Residue by Residue: A Minibinder for a STAS/SEC14 Domain-Containing Protein

The target is a STAS/SEC14 domain-containing protein from Alphaproteobacteria, and the sequence shown may be just one domain of it.

Target sequence: MISVETTSNNSILIITPQGPLERQDFETIGKEFDQAIVSSGKVTGLMIKMKSFPGWENFEAIATHLSFVAGHHRLIERIAVATDNSFLKLVPGLASYFVHPKIQVFDLSETEQAISWLETGVR

Starting minibinder sequence: VEEREGRSGRESRRRARLAQQYFFLEALVGFIDELEDDIERVRRYREENGENGSEESRERIEEELEDLEDEKAYAKILHVFLAAQIAEEAA

This is the structural model for those sequences.
Amino acid sequence: MISVETTSNNSILIITPQGPLERQDFETIGKEFDQAIVSSGKVTGLMIKMKSFPGWENFEAIATHLSFVAGHHRLIERIAVATDNSFLKLVPGLASYFVHPKIQVFDLSETEQAISWLETGVR
Amino acid sequence: VEEREGRSGRESRRRARLAQQYFFLEALVGFIDELEDDIERVRRYREENGENGSEESRERIEEELEDLEDEKAYAKILHVFLAAQIAEEAA
Repeated sequence: MISVETTSNNSILIITPQGPLERQDFETIGKEFDQAIVSSGKVTGLMIKMKSFPGWENFEAIATHLSFVAGHHRLIERIAVATDNSFLKLVPGLASYFVHPKIQVFDLSETEQAISWLETGVR
Repeated sequence: VEEREGRSGRESRRRARLAQQYFFLEALVGFIDELEDDIERVRRYREENGENGSEESRERIEEELEDLEDEKAYAKILHVFLAAQIAEEAA
């Protein structure tokens, strides 16, 4: 279960996981993503705000998550992970292997800095 | 009104969630390994066949590698997300 918000210019999606992820959650994200593409031609940024990763409800949710990434990774310029979880500090090292989206981690208190980075690419 | 269950019931659900999480973790490792094999196969194909191919052929090879590398990197990030969840649940 998730909530999805967009910025006023529809170029940034803000995703807040609310519980274990399900197939329907990715359908919801996909619809919001597609609407943002129609409105502005691209999704400049995606923010994921979470204290902890909620997990997946089942294998179908994992498969859907990976299929979503395979279908959308070229369409996103930047991803910000906003979290206080220390395990998630490993993400920037792994993010250096990405060809398409640039990925950075921010503290939950740094939401404004994360949005600024998603808009400009400058941290 | 929320019903509270005993310690045995809560521990049983925790153990079931952890077992499921470890199973998902193994599935992700297998997926990452398969992506690594695919990347190596495509790299070898490029080295053996790709230098003087058509522009369309070279572009397809590079796009496939980019897709596979991004998929692998993301699967590793999901592995980190899941590892963080397991550490929190086990505490």

Structures and outcomes alike are computed, not measured: each binding effect is a prediction made by scoring a modelled interface.

We begin with Gln20 to Phe, on the binder's first helix. If this mutation is applied to the starting design, binding is predicted to go down sharply. Gln20 only grazes Trp56 and Glu57 of the target, and for Phe20 the model finds no placement we can trust. A plausible reading is that a large, greasy ring is a poor exchange for a polar side chain at this lightly touched edge. The starting design remains the working design.

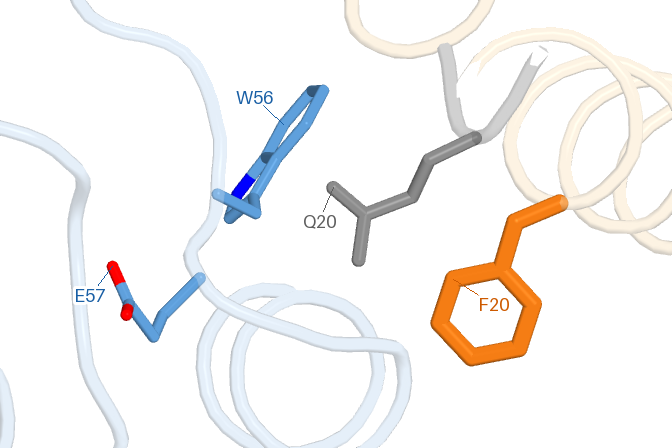
Binder mutation Gln20 to Phe near target residues Trp56 and Glu57, with the old side chain in gray, the new one in orange and the target's residues in blue. In every panel, a dashed line is a polar contact in that particular model; the text counts only contacts that most of the models share.

The next design carries two mutations, Phe24 to Tyr on helix 1 and Glu66 to Ile on helix 2. Relative to the working design, the pair is predicted to make a poorer binder of the target. Tyr24 keeps the contacts with target Asn58, Phe59 and Ile62 and gains a hydrogen bond to the backbone of Phe59, but loses Trp56. Ile66 still touches target Val99, but gives up Glu66's salt bridge with target Arg74 and its contact with His100. Losing a charge that pairs with an arginine probably hurts, though the two mutations are not separated here. Neither is kept.

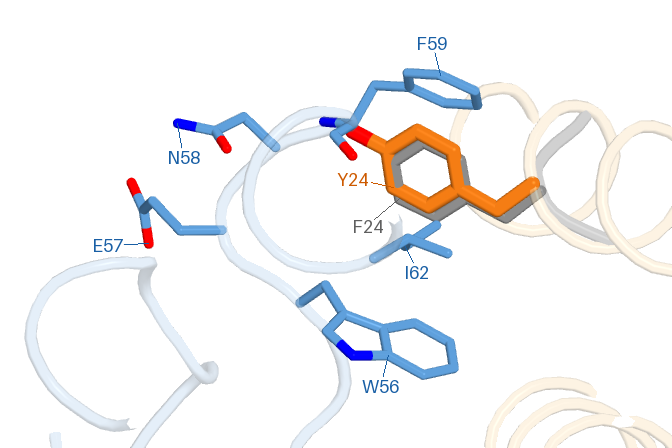
Binder mutation Phe24 to Tyr, shown with target residues Trp56, Glu57, Asn58, Phe59 and Ile62.

Now take Val80 to Ala, on helix 2. The affinity of this variant is predicted to rise far above that of the working design. Val80 rests against target Leu90, while Ala80 rests against target Val91 instead. Nearby, binder Tyr74 gains target Ile79 and Pro101 but loses its hydrogen bond to His65, and binder Gln85 now bonds to the backbone of target Phe53. The smaller side chain may let the helix settle better, but the mixed contacts do not explain so large a gain. Ala80 is carried forward, and this becomes the working design.

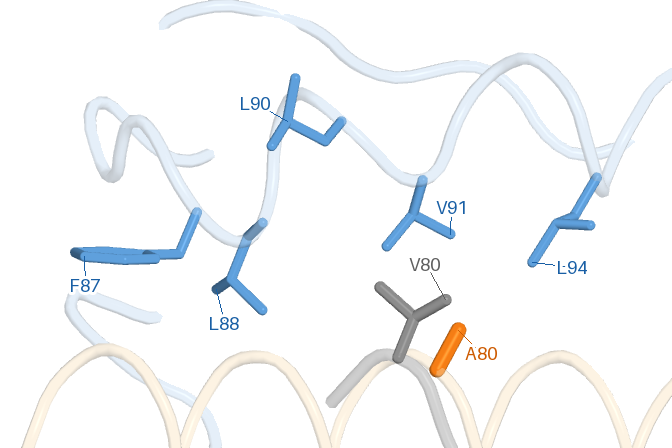
Binder mutation Val80 to Ala beside target residues Phe87, Leu88, Leu90, Val91 and Leu94.

One turn along the same face, consider Phe81 to Tyr. Against the target, this form is predicted to perform far worse than the working design. Phe81 sits among target residues Met50, Phe53, Val81, Leu88 and Val91, and Tyr81 keeps only Met50, Phe53 and Leu88. The two side chains differ by a single hydroxyl, so the likely problem is a polar group placed in hydrophobic surroundings. Phe81 stays.

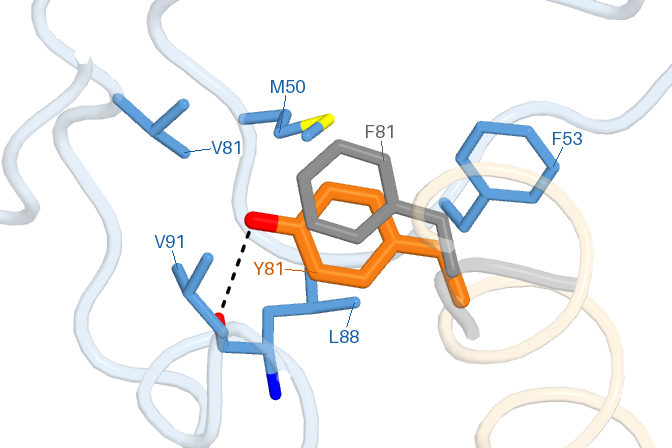
Binder mutation Phe81 to Tyr among target residues Met50, Phe53, Val81, Leu88 and Val91.

Near the end of helix 2 we try Ala87 to Ile. If this mutation is applied to the binder, binding is predicted to go down by a large margin. Ala87 lies against target Phe87 (the shared number is a coincidence). The model gives Ile87 no dependable position, so its contacts cannot be read. Ile is much bulkier than Ala, and there may simply be no room for it. The working design is unchanged.

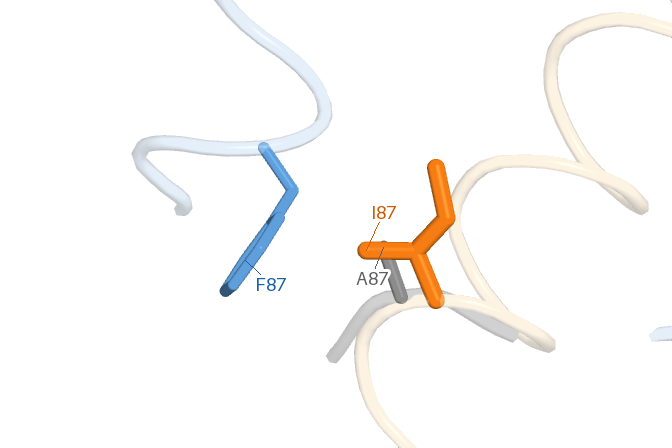
Binder mutation Ala87 to Ile near target residue Phe87, with the variant laid onto the earlier design's pose.

Back at position 81, the mutation is Phe81 to Gly. Relative to the working design, it is predicted to make a far poorer binder of the target. Gly81 has no side chain and only brushes target Phe53 and Leu88; the contacts with Met50, Val81 and Val91 disappear. Binder Tyr74 recovers its hydrogen bond to target His65, but loses Ile79 and Pro101. The simplest inference is that a hydrophobic pocket has been left unfilled. Phe81 stays again.

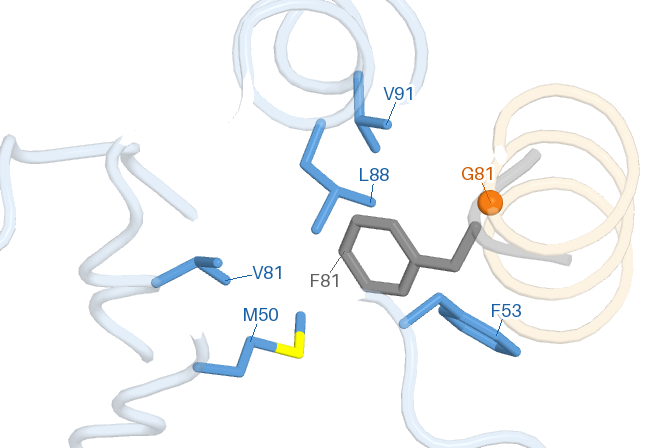
Binder mutation Phe81 to Gly among target residues Met50, Phe53, Val81, Leu88 and Val91.

The next mutation is Glu69 to Asp, also on helix 2. The affinity of this variant is predicted to stay about level with that of the working design. Glu69 makes no lasting contact with the target, and neither does Asp69. Both carry a negative charge and differ only in length, so little change is what we would expect. With nothing gained, Glu69 is retained.

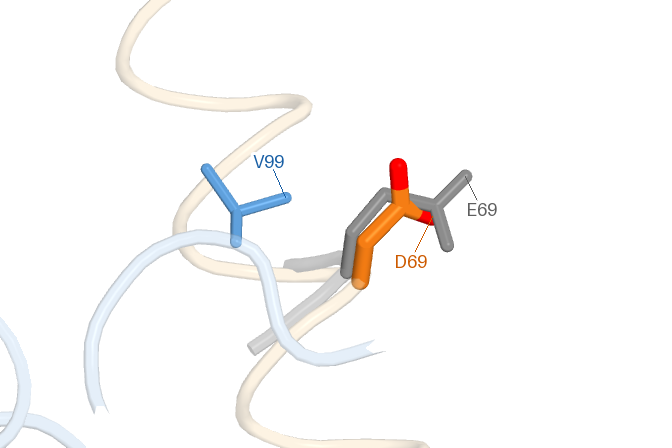
Binder mutation Glu69 to Asp, drawn with target residue Val99.

Two neighbors on helix 2 change together in the following design: Glu71 to Ala and Ala73 to Ile. Against the target, the double mutant is predicted to perform far worse than the working design. Glu71 lies against target Ala70, and Ala73 against target Phe98. Neither new side chain is placed reliably, so the contacts offer no explanation. One mutation removes bulk and charge while the other adds bulk, and this design cannot say which matters more. Both are dropped.

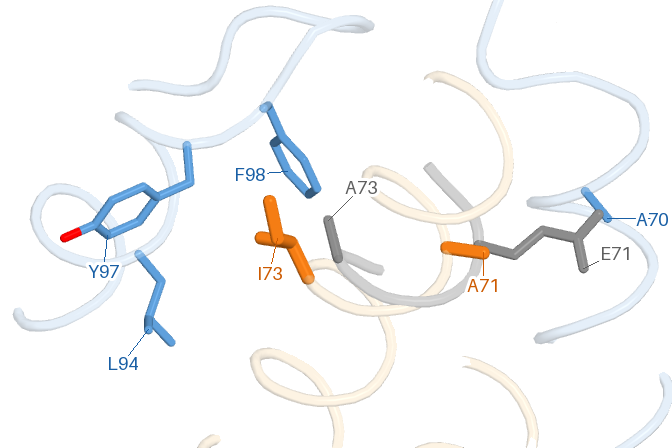
Binder mutations Glu71 to Ala and Ala73 to Ile near target residues Ala70, Leu94, Tyr97 and Phe98.

Another pair on helix 2 follows, Asp70 to Phe and Gln85 to Leu. If both are applied to the binder, binding is predicted to go down. Asp70 hydrogen-bonds to target His73 and His100. Phe70 loses those bonds and touches Val69, His73, Phe98 and Pro101 of the target. Leu85 gains target Phe87 but loses Gln85's hydrogen bond to the backbone of Phe53. It seems that added hydrophobic contact does not make up for the lost polar bonds, with the blame still undivided. The working design stands.

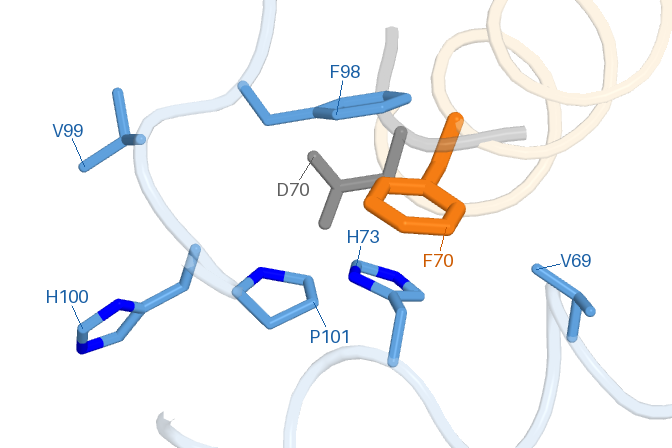
Binder mutation Asp70 to Phe with target residues Val69, His73, Phe98, Val99, His100 and Pro101.

Next come Phe24 to Gln on helix 1 and Glu69 to Tyr on helix 2. Relative to the working design, the pair is predicted to make a better binder of the target. Gln24 gives up target Asn58 and Phe59, keeps Trp56 and Ile62, and adds a hydrogen bond to the backbone of Trp56. That bond may help, since Gln can pair with exposed backbone where Phe cannot. Tyr69, like Glu69, has no steady contact, so any contribution from it is unexplained, and the two effects are not isolated. Both mutations are carried forward, joining Ala80 in the working design.

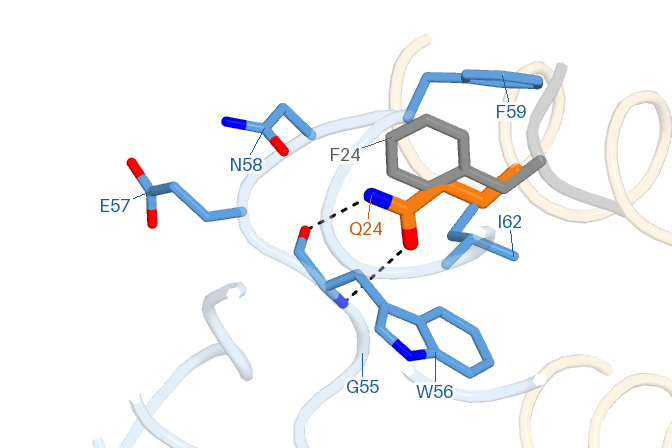
Binder mutation Phe24 to Gln with target residues Gly55, Trp56, Glu57, Asn58, Phe59 and Ile62.

Position 71 returns, now alone, as Glu71 to Met. The affinity of this variant is predicted to sink below that of the working design. Met71 touches target Leu66 and Val69 as well as Ala70, which looks like an improvement locally. Meanwhile, binder Phe31 on helix 1 loses target Phe59, Ile62 and Ala63. The new hydrophobic contacts may be bought at the expense of better ones next door. Glu71 stays.

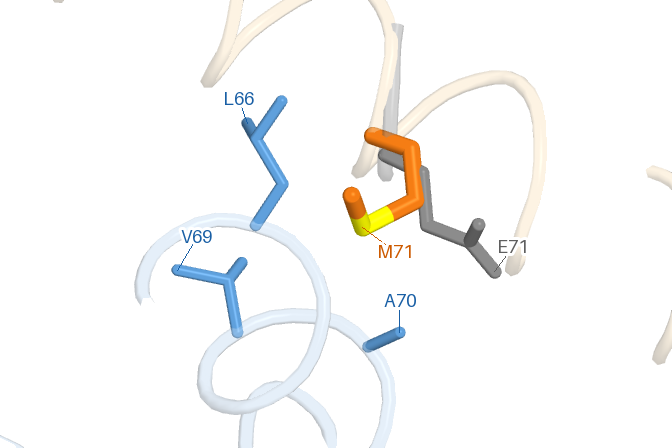
Binder mutation Glu71 to Met with target residues Leu66, Val69 and Ala70.

The next design joins Phe23 to Ala on helix 1 with Gln85 to Leu on helix 2. Against the target, it is predicted to perform far worse than the working design. Ala23 hardly reaches target Phe59, which Phe23 had covered, and Leu85 again trades the bond to the Phe53 backbone for contact with target Phe87. The whole binder shifts: Asp70 forms a salt bridge with target Arg74, while Asp67 loses target His73. Removing an aromatic ring probably weakens the hold of helix 1, but the pair leaves the shares unknown. Neither mutation is kept.

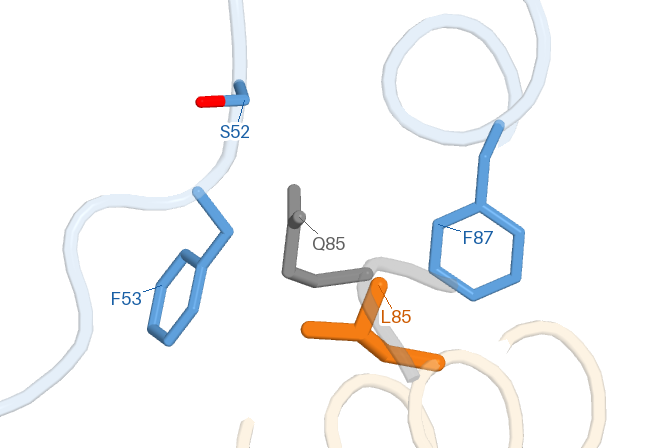
Binder mutation Gln85 to Leu near target residues Ser52, Phe53 and Phe87.

Now Gln20 to Pro on helix 1 is paired with Ala84 to Val on helix 2. If both are applied to the binder, binding is predicted to go down steeply. In the working design Gln20 hydrogen-bonds to the backbone of target Glu57, and Ala84 lies against target Phe87. Neither replacement gets a reliable placement. Pro20 cannot offer the polar side chain of Gln20, a likely part of the loss, while the role of the larger Val84 remains open. The working design is unchanged.

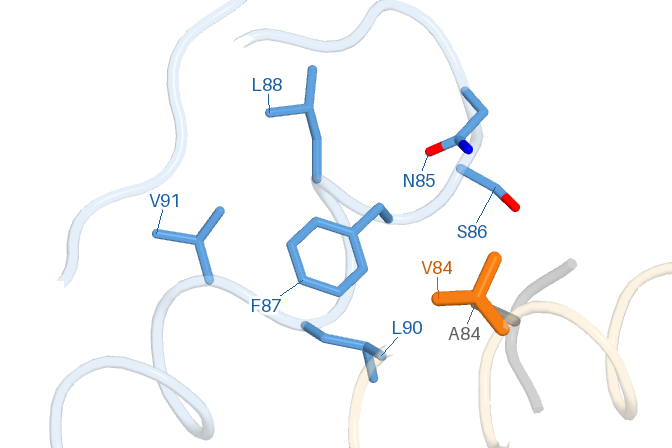
Binder mutation Ala84 to Val near target residues Asn85, Ser86, Phe87, Leu88, Leu90 and Val91.

On helix 2, Glu63 to Arg is combined with Phe81 to Gly. Relative to the working design, the pair is predicted to make a far poorer binder of the target. The backbone of residue 63 keeps its hydrogen bond to target Arg74, but the new side chain brings a positive charge close to that arginine. Gly81 again merely brushes target Phe53, Leu88 and Val91. The emptied position 81 is a likely contributor, since the same mutation alone was predicted to be very costly in the earlier working design; the effect of Arg63 cannot be singled out. Both are left behind.

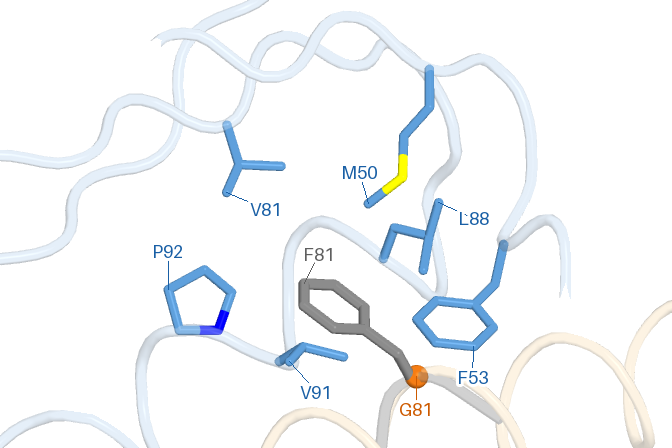
Binder mutation Phe81 to Gly near target residues Met50, Phe53, Val81, Leu88, Val91 and Pro92.

Gln85 to Leu now appears on its own. The affinity of this variant is predicted to sink far below that of the working design. Leu85 still touches target Phe53 and adds Phe87, yet the hydrogen bond to the Phe53 backbone is gone. Farther along the helix, Asp67 loses contact with target His73, and Asp70 with Val99 and His100. Leu has no polar group to replace the one Gln85 used, which probably matters here. Gln85 stays.

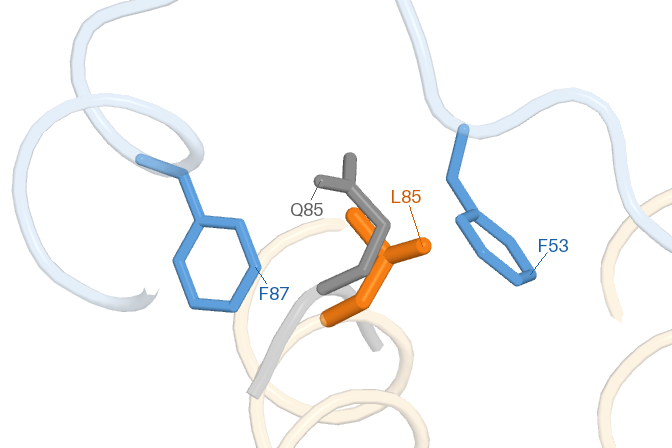
Binder mutation Gln85 to Leu near target residues Phe53 and Phe87, with the old binder laid onto the new pose.

Position 84 is tested singly as Ala84 to Gly. Against the target, this form is predicted to perform worse than the working design. Gly84 barely meets target Phe87, and neighbors suffer too: Ala80 loses target Val91, Phe81 loses target Val81, and Gln85 loses its bond to the Phe53 backbone. Even one methyl group appears to be useful against that phenylalanine. Ala84 is kept.

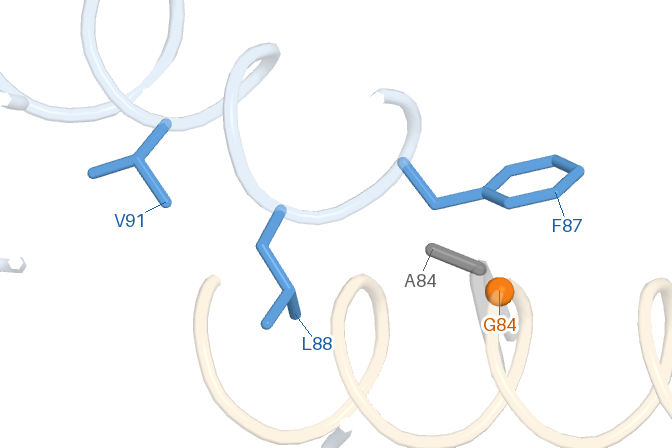
Binder mutation Ala84 to Gly near target residues Phe87, Leu88 and Val91.

Asp70 to Phe comes back, this time with Ile77 to Leu, both on helix 2. If the two are applied to the binder, binding is predicted to go down a great deal. Phe70 gives up hydrogen bonds to target His73 and His100 and to the backbone of Val99 and His100, and gains Val69, Phe98 and Pro101. Leu77 keeps target Phe98 but swaps Ala95 for Leu94. The lost polar bonds are the more obvious deficit, though the pair does not prove it. Asp70 and Ile77 remain.

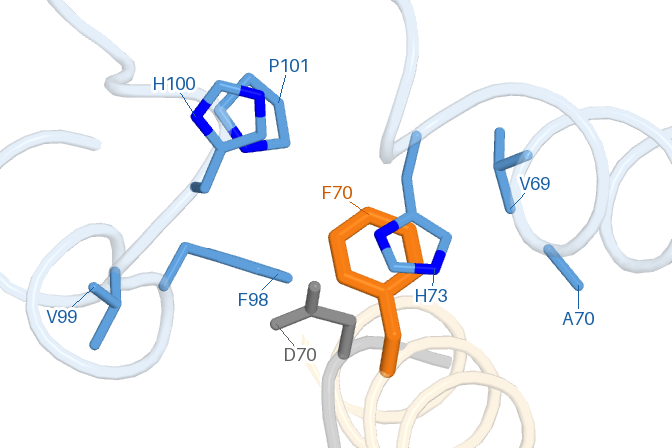
Binder mutation Asp70 to Phe near target residues Val69, Ala70, His73, Phe98, Val99, His100 and Pro101.

The last design combines Gln20 to Leu on helix 1 with Glu63 to Arg on helix 2. Relative to the working design, it is predicted to be a far poorer binder of the target. Leu20 loses the hydrogen bond to the Glu57 backbone and finds no steady contact. Arg63 only skims target Arg74, without the earlier backbone bond, and Asp70 loses Val99 and His100. A nonpolar side chain at 20 and a like charge facing Arg74 both look unfavorable, but their effects are not separated. Neither is adopted.

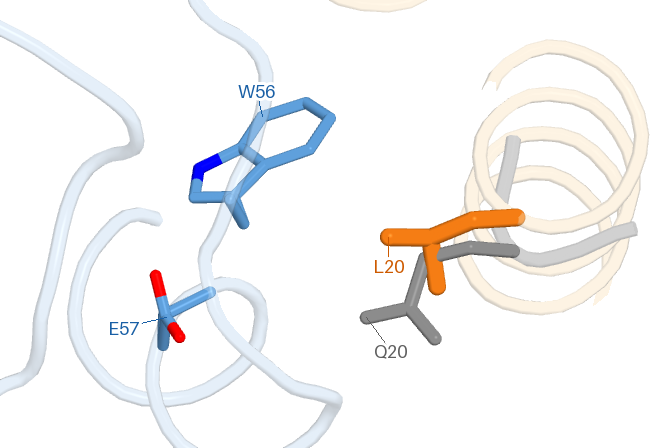
Binder mutation Gln20 to Leu near target residues Trp56 and Glu57.

The best design is therefore the start plus three mutations, Val80 to Ala, Phe24 to Gln and Glu69 to Tyr, and it is predicted to bind far better than the start.

Final minibinder sequence: VEEREGRSGRESRRRARLAQQYFQLEALVGFIDELEDDIERVRRYREENGENGSEESRERIEEELEDLYDEKAYAKILHAFLAAQIAEEAA

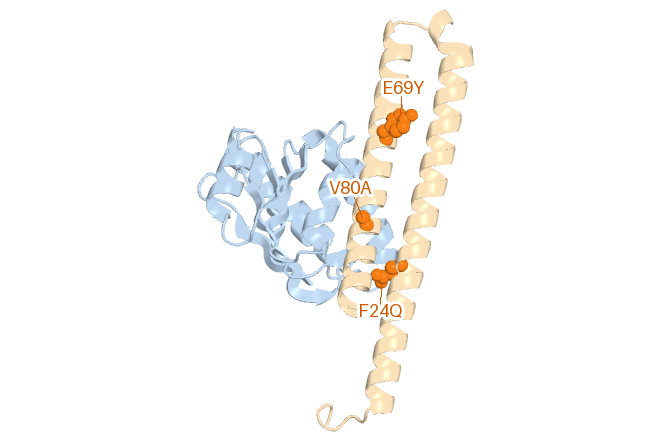
The whole final complex, with the target in pale blue, the binder in pale orange, and the side chains that differ from the start as orange spheres.

What does this target want from a binder? The predictions favor a hydrophobic anchor at binder position 81: Phe fills the pocket formed by target Met50, Phe53, Val81, Leu88 and Val91, and both Tyr and Gly cost a great deal. Around it they favor small side chains. Ala80 is strongly preferred to Val, Ala87 to Ile, and Ala84 to Gly; Val84 also fared badly, but only alongside another mutation.

Polar side chains are favored where the target offers hydrogen-bonding partners. Gln85, which reaches the Phe53 backbone, is clearly preferred to Leu. Gln20, near Glu57, is preferred to Phe, with Pro and Leu also failing in pairs. Asp70, facing His73 and His100, looks worth keeping, though Phe there was only tried with a partner. Gln24 belongs to a favorable pair whose credit is shared with Tyr69.

Near target Arg74, negative charge is the sensible choice at binder positions 63 and 66, though every test there came with a second mutation. Phe23 covers target Phe59 and is probably worth keeping, with the same caution. Glu71 is preferred to Met, a reminder that extra contacts at one position can accompany losses at another. What to avoid, then, is bulk where Ala fits, polarity in the pocket around Phe81, and greasy replacements for side chains that hold hydrogen bonds.